# Shaping a minibinder against a bacterial nicotinamidase

The target, a nicotinamidase from Bacteroidota: MNILIIVDFQIDFCQKKGALYVDGAGKALRQILKLLNSRTVDKVFFTVDWHPVDHCSFTENGGHWPMHCVQYSTGASIPDVLIGTCQKNRIPFEVIRKGADPKTEAYSAFAHLEDKGNYVTLTSDRAKFHFYKRDTLIVCGLAGDYCVYESVKDLSVFLRPAVFGKGIAYIADQTKLGNLMQEKGLEEVK

The starting binder, a 66-residue miniprotein: MDIKELLKQFSLYHLLDPEEKKIVKKRAKNPKISKEEIKKEKEKHKKLGVEMSDLSVAFLLLLFKK

The predicted pose of the binder on its target:
């Protein structure tokens, strides 16, 4: 199966009114929608920041980021068009919440993968997920130099993720993910 | 009108875990939430710097209001 992992494509990151807008997110969105409509994707996983108001990542609490992706807030939502496009194309999807513990920074949802042989398991925010080694994993989303980078790095421990570069936008460093892909021998999907 | 199908149109519903979805589906059939409660909860979050839509607040109140 072709599995698409869409990292942190949330209102706070992808709309100009969002708390942590990533430039180029609109172009990345259009490319992800095009891929979903191409009938080549069999299943989607969304990862989402899902922070309490007292999360350690916020500057008010000693972190480096403005308050963002607060649980149940508009900013934490995935754009409705992404969900709607999955439903229109009858693509099953799951949502992996991360960063719900106020004391733990979580750029990646995949820091604690467990190898079970033919598949890898993940527990995140009281939910369990499975990734099969025989499936093709394709990663995109926001941002290429933060959550996407860390997600690809963690997934590569037991899996071989490919990267859909057109579906990625960056905050500052557009070379960081490419260097990781070269080090790990990971492919780009066009 | 099927409330289950209506809820599936909102992306925020899909971010809920299975138990939260169960609670929202059950309580959405007979919501005991006033417009004044929604306004109060939105203002509370706005003072924290958190933007909430009426729908977001409705989900929050459905989950946690006793």
């Amino acid at each position: 199966m072709n599995i698409l992992i869409i990292v942190d494509f949330q209102i706070d990151f992808c709309q100009k009114k969002g708390a942590l807008y990533v430039d180029g997110a609109g172009k990345a969105l259009r490319q992800i929608l095009k891929l979903l409509n191409s009938r080549t994707v069999d299943k989607v996983f969304f990862t989402v920041d899902w922070h309490p108001v007292d999360h350690c990542s916020f500057t008010e609490n000693g972190g480096h980021w403005p308050m963002h992706c607060v649980q149940y807030s508009t900013g934490a939502s995935i754009p409705d068009v992404l969900i709607g496009t999955c439903q229109k194309n009858r693509i099953p999807f799951e949502v992996i919440r991360k960063g719900a513990d106020p004391k733990t920074e979580a750029y990646s949802a995949f820091a604690h993968l467990e190898d079970k042989g033919n598949y890898v398991t993940l527990t995140s925010d009281r939910a369990k997920f499975h990734f099969y080694k025989r499936d093709t994993l394709i990663v995109c989303g926001l941002a290429g130099d933060y959550c996407v980078y860390e997600s690809v790095k963690d997934l590569s421990v037991f899996l071989r993720p490919a990267v859909f570069g057109k579906g990625i936008a960056y905050i500052a460093d557009q070379t960081k993910l490419g260097n990781l892909m070269q080090e790990k021998g990971l492919e780009e999907v066009k | 009108m099927d409330i289950k199908e209506l809820l599936k149109q909102f992306s925020l519903y899909h971010l809920l875990d299975p138990e939260e979805k169960k609670i929202v589906k059950k309580r959405a059939k007979n919501p005991k939430i006033s417009k004044e409660e929604i306004k109060k909860e939105k203002e509370k979050h706005k003072k924290l710097g958190v933007e909430m839509s009426d729908l977001s607040v409705a989900f929050l109140l459905l989950l946690f209001k006793k």

The site combines hydrophobic target residues (W50, Y72, I78, V95) with a polar stretch (S73, T74, S77) and charged side chains (D80, R97, R126). The binder meets it mainly with helices 2, 3 and 5 and nearby loops. Every structure and outcome here is a model's prediction, untested by experiment. Each step alters the parent, meaning the best design so far.

## The edges of the site

The first step is H14L/S56Q. Binder H14 rests against target I83 and F93, while S56 only grazes target Y72, S73 and T74. Scored against the target, the variant shows a predicted loss in affinity. L14 keeps the same neighbors and Q56 hydrogen-bonds to T74, but binder S11 loses hold of target D80, which may outweigh the new bond.

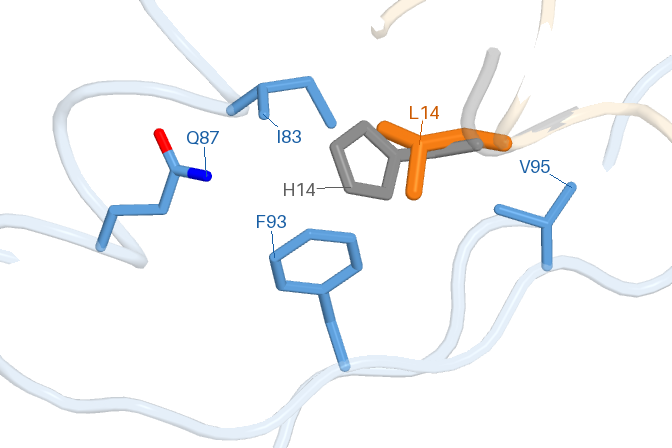
H14L beside target I83, Q87, F93 and V95, with the old side chain in gray, the new one in orange and target residues in blue. The close-ups each come from a single predicted structure, whose polar contacts are dashed; the text counts only contacts that most of the models share.

Next comes Q9R/M52L. Binder Q9 is just within reach of target D80, and M52 lies across target Y72 and S73. Carrying both substitutions, the binder is predicted to bind worse than the parent. R9 forms no salt bridge, L52 no longer reaches Y72, and binder S53 loses its backbone bond to target T74. Branched leucine may fit here less easily than flexible methionine.

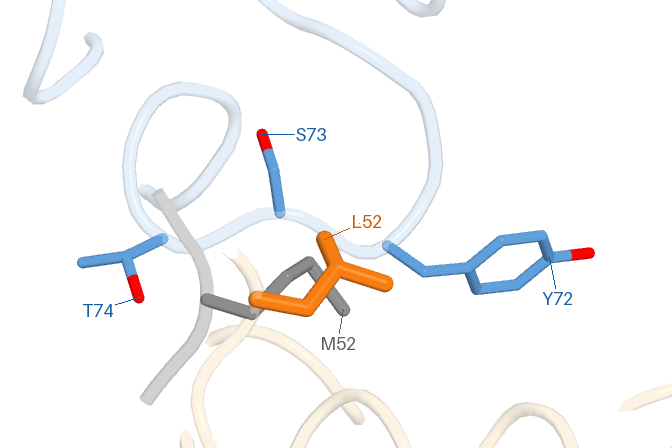
M52L with target Y72, S73 and T74.

## Helix 5 and its approach

In L48K/L60V, binder L48 has only a glancing contact with target M67, and L60 leans on target Y72. The pair appears beneficial to binding in the model and joins the parent. Each new residue keeps its predecessor's partner. Elsewhere some contacts lapse, while binder D17, P18 and E19 settle against target R97, A127 and R126, respectively. A small shift in seating may explain the gain, but neither substitution can be credited alone.

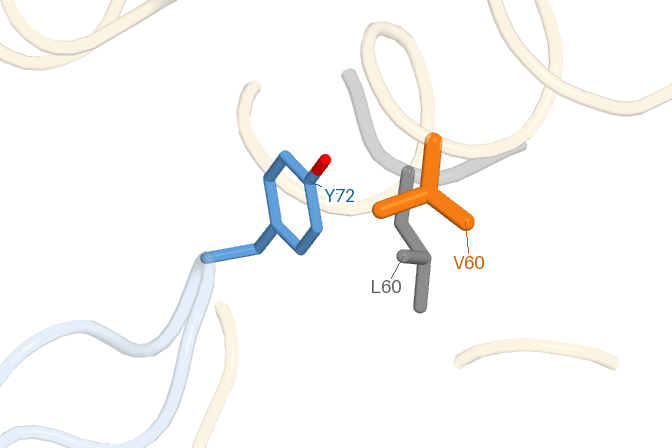
L60V with target Y72.

V50A/S56E changes binder V50, which touches target V70, and S56, now hydrogen-bonded to the backbone of target Y72. The computed result is a loss in affinity. E56 bonds to target T74, but A50 falls short of V70, and the recent contacts of binder P18 and E19 disappear. The new polar bonds apparently cannot make up for the lost packing.

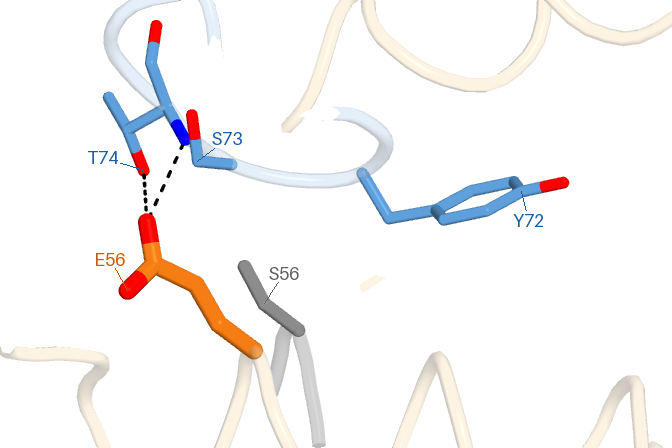
S56E with target Y72, S73 and T74, the old binder laid onto the new pose.

## Helix 2 and the acidic residues beyond it

The next step is S11E/L15Q. Binder S11 hydrogen-bonds to target D80 and the backbone of I78, while L15 nestles among target V48, W50, I78 and V95. With these substitutions, the binder is expected to bind worse than the parent. E11 gives up the serine's bonds and lies against target S77, plausibly repelled by D80. Q15 finds backbone bonds to target A76 and I78, but puts a polar amide in a greasy pocket.

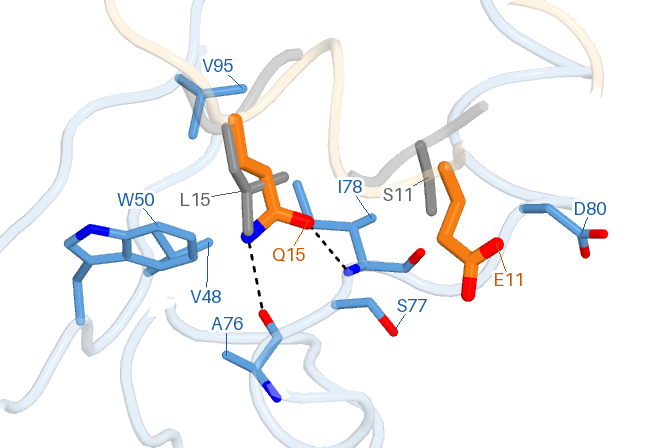
L15Q and S11E with target V48, W50, A76, S77, I78, D80 and V95.

In E20R/L63F, binder E20 forms a salt bridge with target R97 and a hydrogen bond with Y72, whose ring L63 also touches. The pair appears severely detrimental to predicted binding, and the model can no longer place the binder reliably. An arginine facing R97 would turn attraction into repulsion, although the bulkier F63 could also contribute.

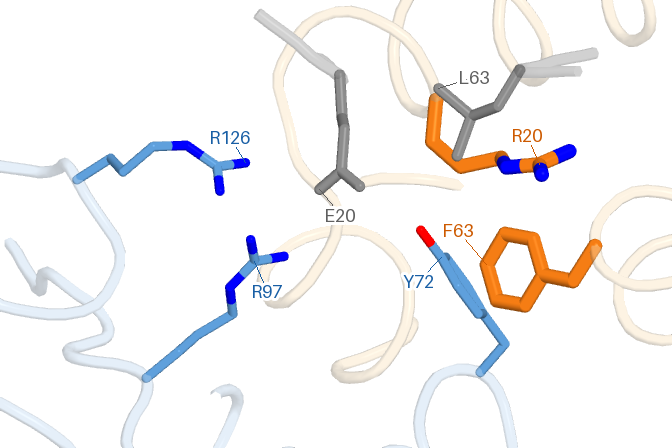
E20R and L63F with target Y72, R97 and R126.

S11E/D17E again replaces the serine bonded to target I78 and D80, and also lengthens binder D17, which forms salt bridges with target R97 and R126. The variant shows a large predicted loss in affinity. E17 keeps the bridges but brings its charge close to target D125. E11 bonds to target T74 instead of the serine's partners, and binder L12 and L15 lose target W50 and V95, respectively. Either longer acid could be unsettling the fit.

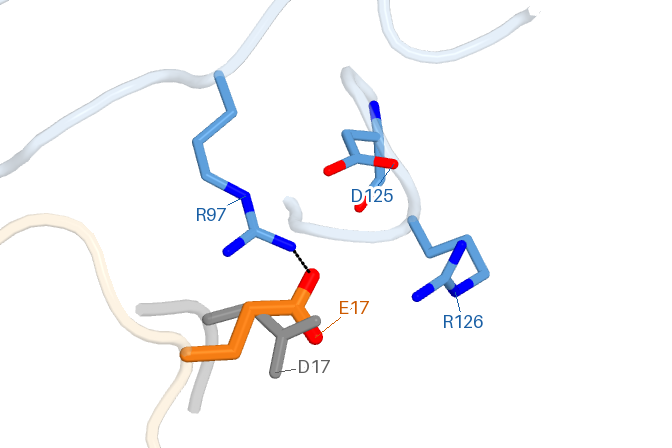
D17E with target R97, D125 and R126.

## The hydrophobic contacts

H14I/V50L alters binder H14, now touching target F93, and V50, next to target V70. Carrying this pair, the binder is modelled as binding worse than the parent. I14 adds contact with target I83 and L50 with M67, yet binder S11 loses its bonds to target I78 and D80. Extra packing at the edges may come at the expense of helix 2's seating.

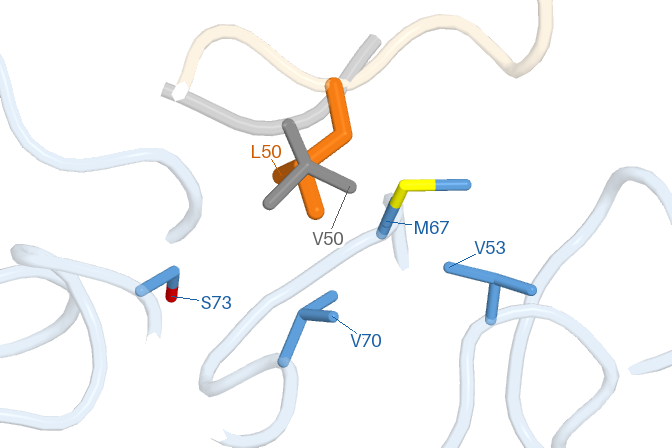
V50L with target V53, M67, V70 and S73.

Y13M/F59I replaces two binder aromatics, neither in lasting contact with the target. The pair appears beneficial to predicted binding and is carried forward. M13 stays out of the interface, while I59 joins the residues around target Y72, and binder K8 loses its backbone bond to target Q87. Better enclosure of Y72 is a plausible reason, though M13 could help through the binder's own fold.

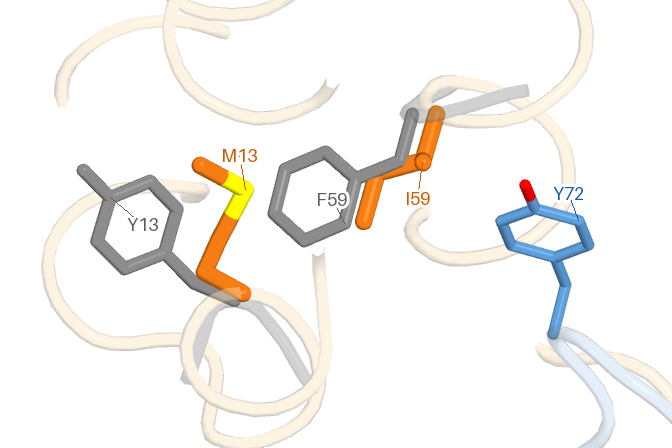
F59I and Y13M, with target Y72.

In L15K/E51D, binder L15 fills the pocket of target V48, W50, I78 and V95, and E51 pairs backbone to backbone with target T74. The model predicts a large loss in affinity. D51 adds bonds to T74, but K15 retains only W50 of the pocket residues, and binder L12 comes away from target W50 and Y72. As with glutamine, a polar side chain seems ill-suited to this pocket, and a charge is especially costly to bury.

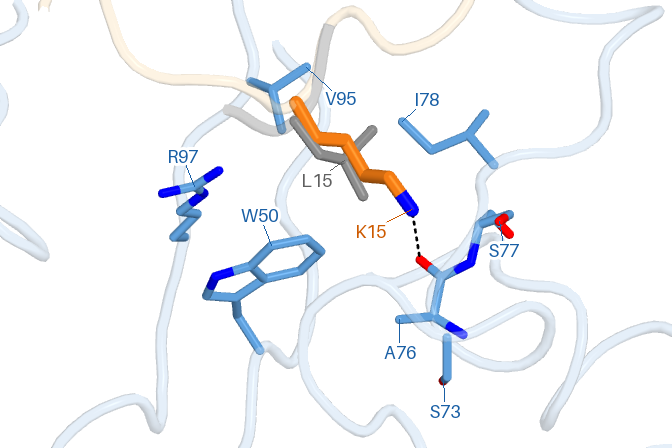
L15K with target W50, S73, A76, S77, I78, V95 and R97.

## The target's 70s segment

L12Y/S56Q changes binder L12, which lies against target W50, Y72 and S77, and S56, bonded to the backbone of Y72. Carrying both, the binder is predicted to bind better, and it becomes the parent. Y12 keeps the leucine's neighbors and adds hydrogen bonds to the backbone of target Y72 and S73. Q56 reaches target T74 and S77 with hydrogen bonds of its own. S56Q fared worse alongside H14L, so its value may depend on context, or Y12 may supply the gain.

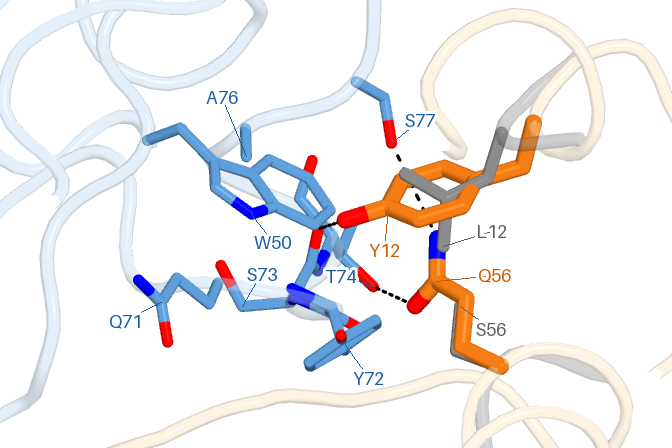
L12Y and S56Q with target W50, Q71, Y72, S73, T74, A76 and S77.

S11R/V50F replaces binder S11, which bonds to target D80 and touches I83, and V50, now against target M67 and V70. The pair appears strongly detrimental to binding in the model. Despite its complementary charge, R11 only skims D80. F50 spreads onto target V53 and S73, while binder Y12 loses target W50 and Y72. The added bulk probably pushes the binder off its central contacts.

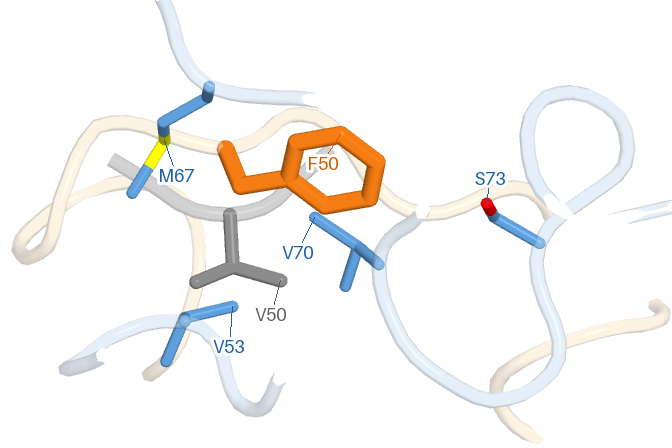
V50F with target V53, M67, V70 and S73, the old binder laid onto the new pose.

E20Y/Q56F puts aromatics in place of binder E20, the partner of target Y72 and R97, and Q56, the partner of target T74 and S77. The variant shows a steep predicted loss in affinity, with no dependable binding arrangement. Tyrosine cannot form the salt bridge and phenylalanine cannot supply the amide's hydrogen bonds, so either could be responsible.

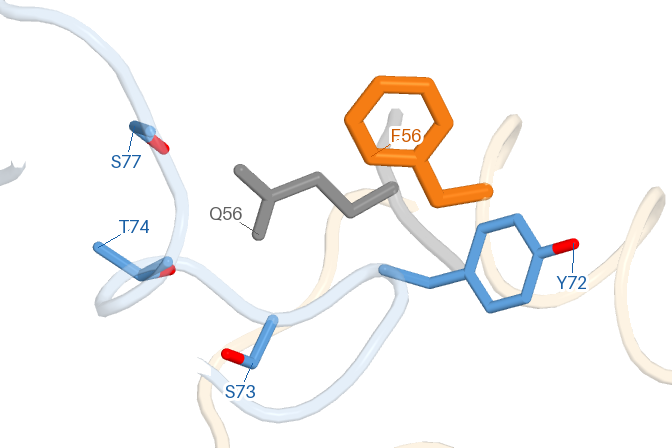
Q56F with target Y72, S73, T74 and S77, the variant laid onto the earlier design's pose.

In Y12F/E51Y, binder Y12 sits among target W50, Y72, S73 and S77, bonding to the backbone of Y72 and S73, while E51 holds target T74 through its own backbone. With this pair, the binder is expected to bind about like the parent, which stays in place. F12 loses the hydrogen bonds but keeps most of the packing, and Y51 preserves the backbone pairing. The ring at 12 may matter more than its hydroxyl, although a new bond from binder Q56 to target S73 could be compensating.

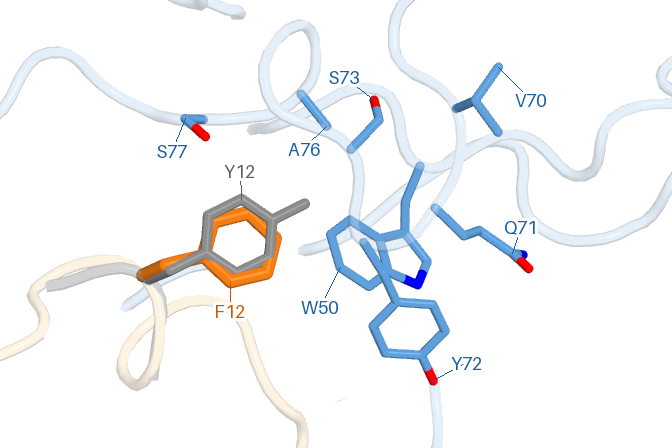
Y12F with target W50, V70, Q71, Y72, S73, A76 and S77.

E20L/M52S removes binder E20's links to target Y72 and R97, along with M52's contact with Y72. The pair appears severely detrimental to predicted binding, leaving no trustworthy model of the complex. Serine's small size may contribute, but arginine, tyrosine and leucine at 20 have all given this result with different partner substitutions. That points to the glutamate as an anchor.

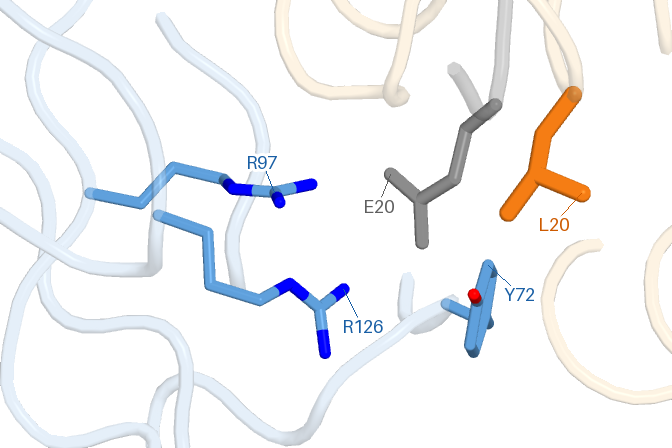
E20L with target Y72, R97 and R126.

## What this target wants

The best design carries L12Y/Y13M/L48K/S56Q/F59I/L60V. It is predicted to bind far better than the start, with a confidently modelled interface.

Its sequence: MDIKELLKQFSYMHLLDPEEKKIVKKRAKNPKISKEEIKKEKEKHKKKGVEMSDLQVAIVLLLFKK

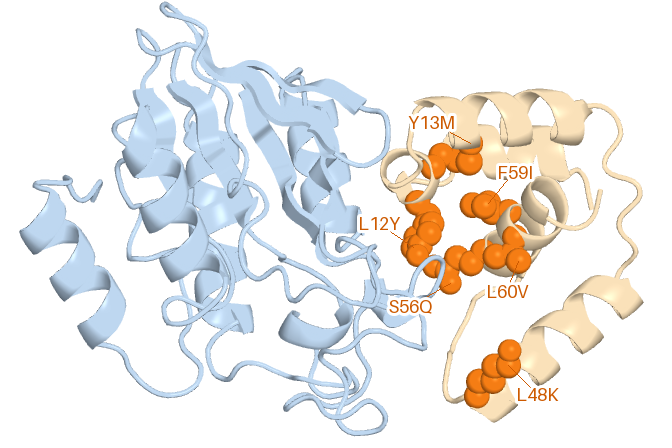
The whole final complex, with the target in pale blue, the binder in pale orange and side chains that differ from the start as orange spheres.

The predictions favor a binder that encloses target Y72 with an aromatic at position 12 and hydrophobic side chains at 16, 52, 59, 60, 63 and 64. They favor leucine at 15 against target W50 and I78, glutamate at 20 for target Y72 and R97, and the short aspartate at 17 for target R97 and R126.

Around that core, the preferred design keeps a small serine at 11 beside target D80, histidine at 14 against target F93, and valine at 50, where smaller and larger replacements all came in weaker variants. Glutamine at 56 suits target T74 and S77 when accompanied by Y12. Position 51 binds through its backbone and seems more tolerant.

Because substitutions came in pairs, these preferences are inferences. The predictions argue against losing the acid at 20, placing polar or charged groups at 15, putting long charged side chains at 11, and adding bulk at the edges that disturbs the center.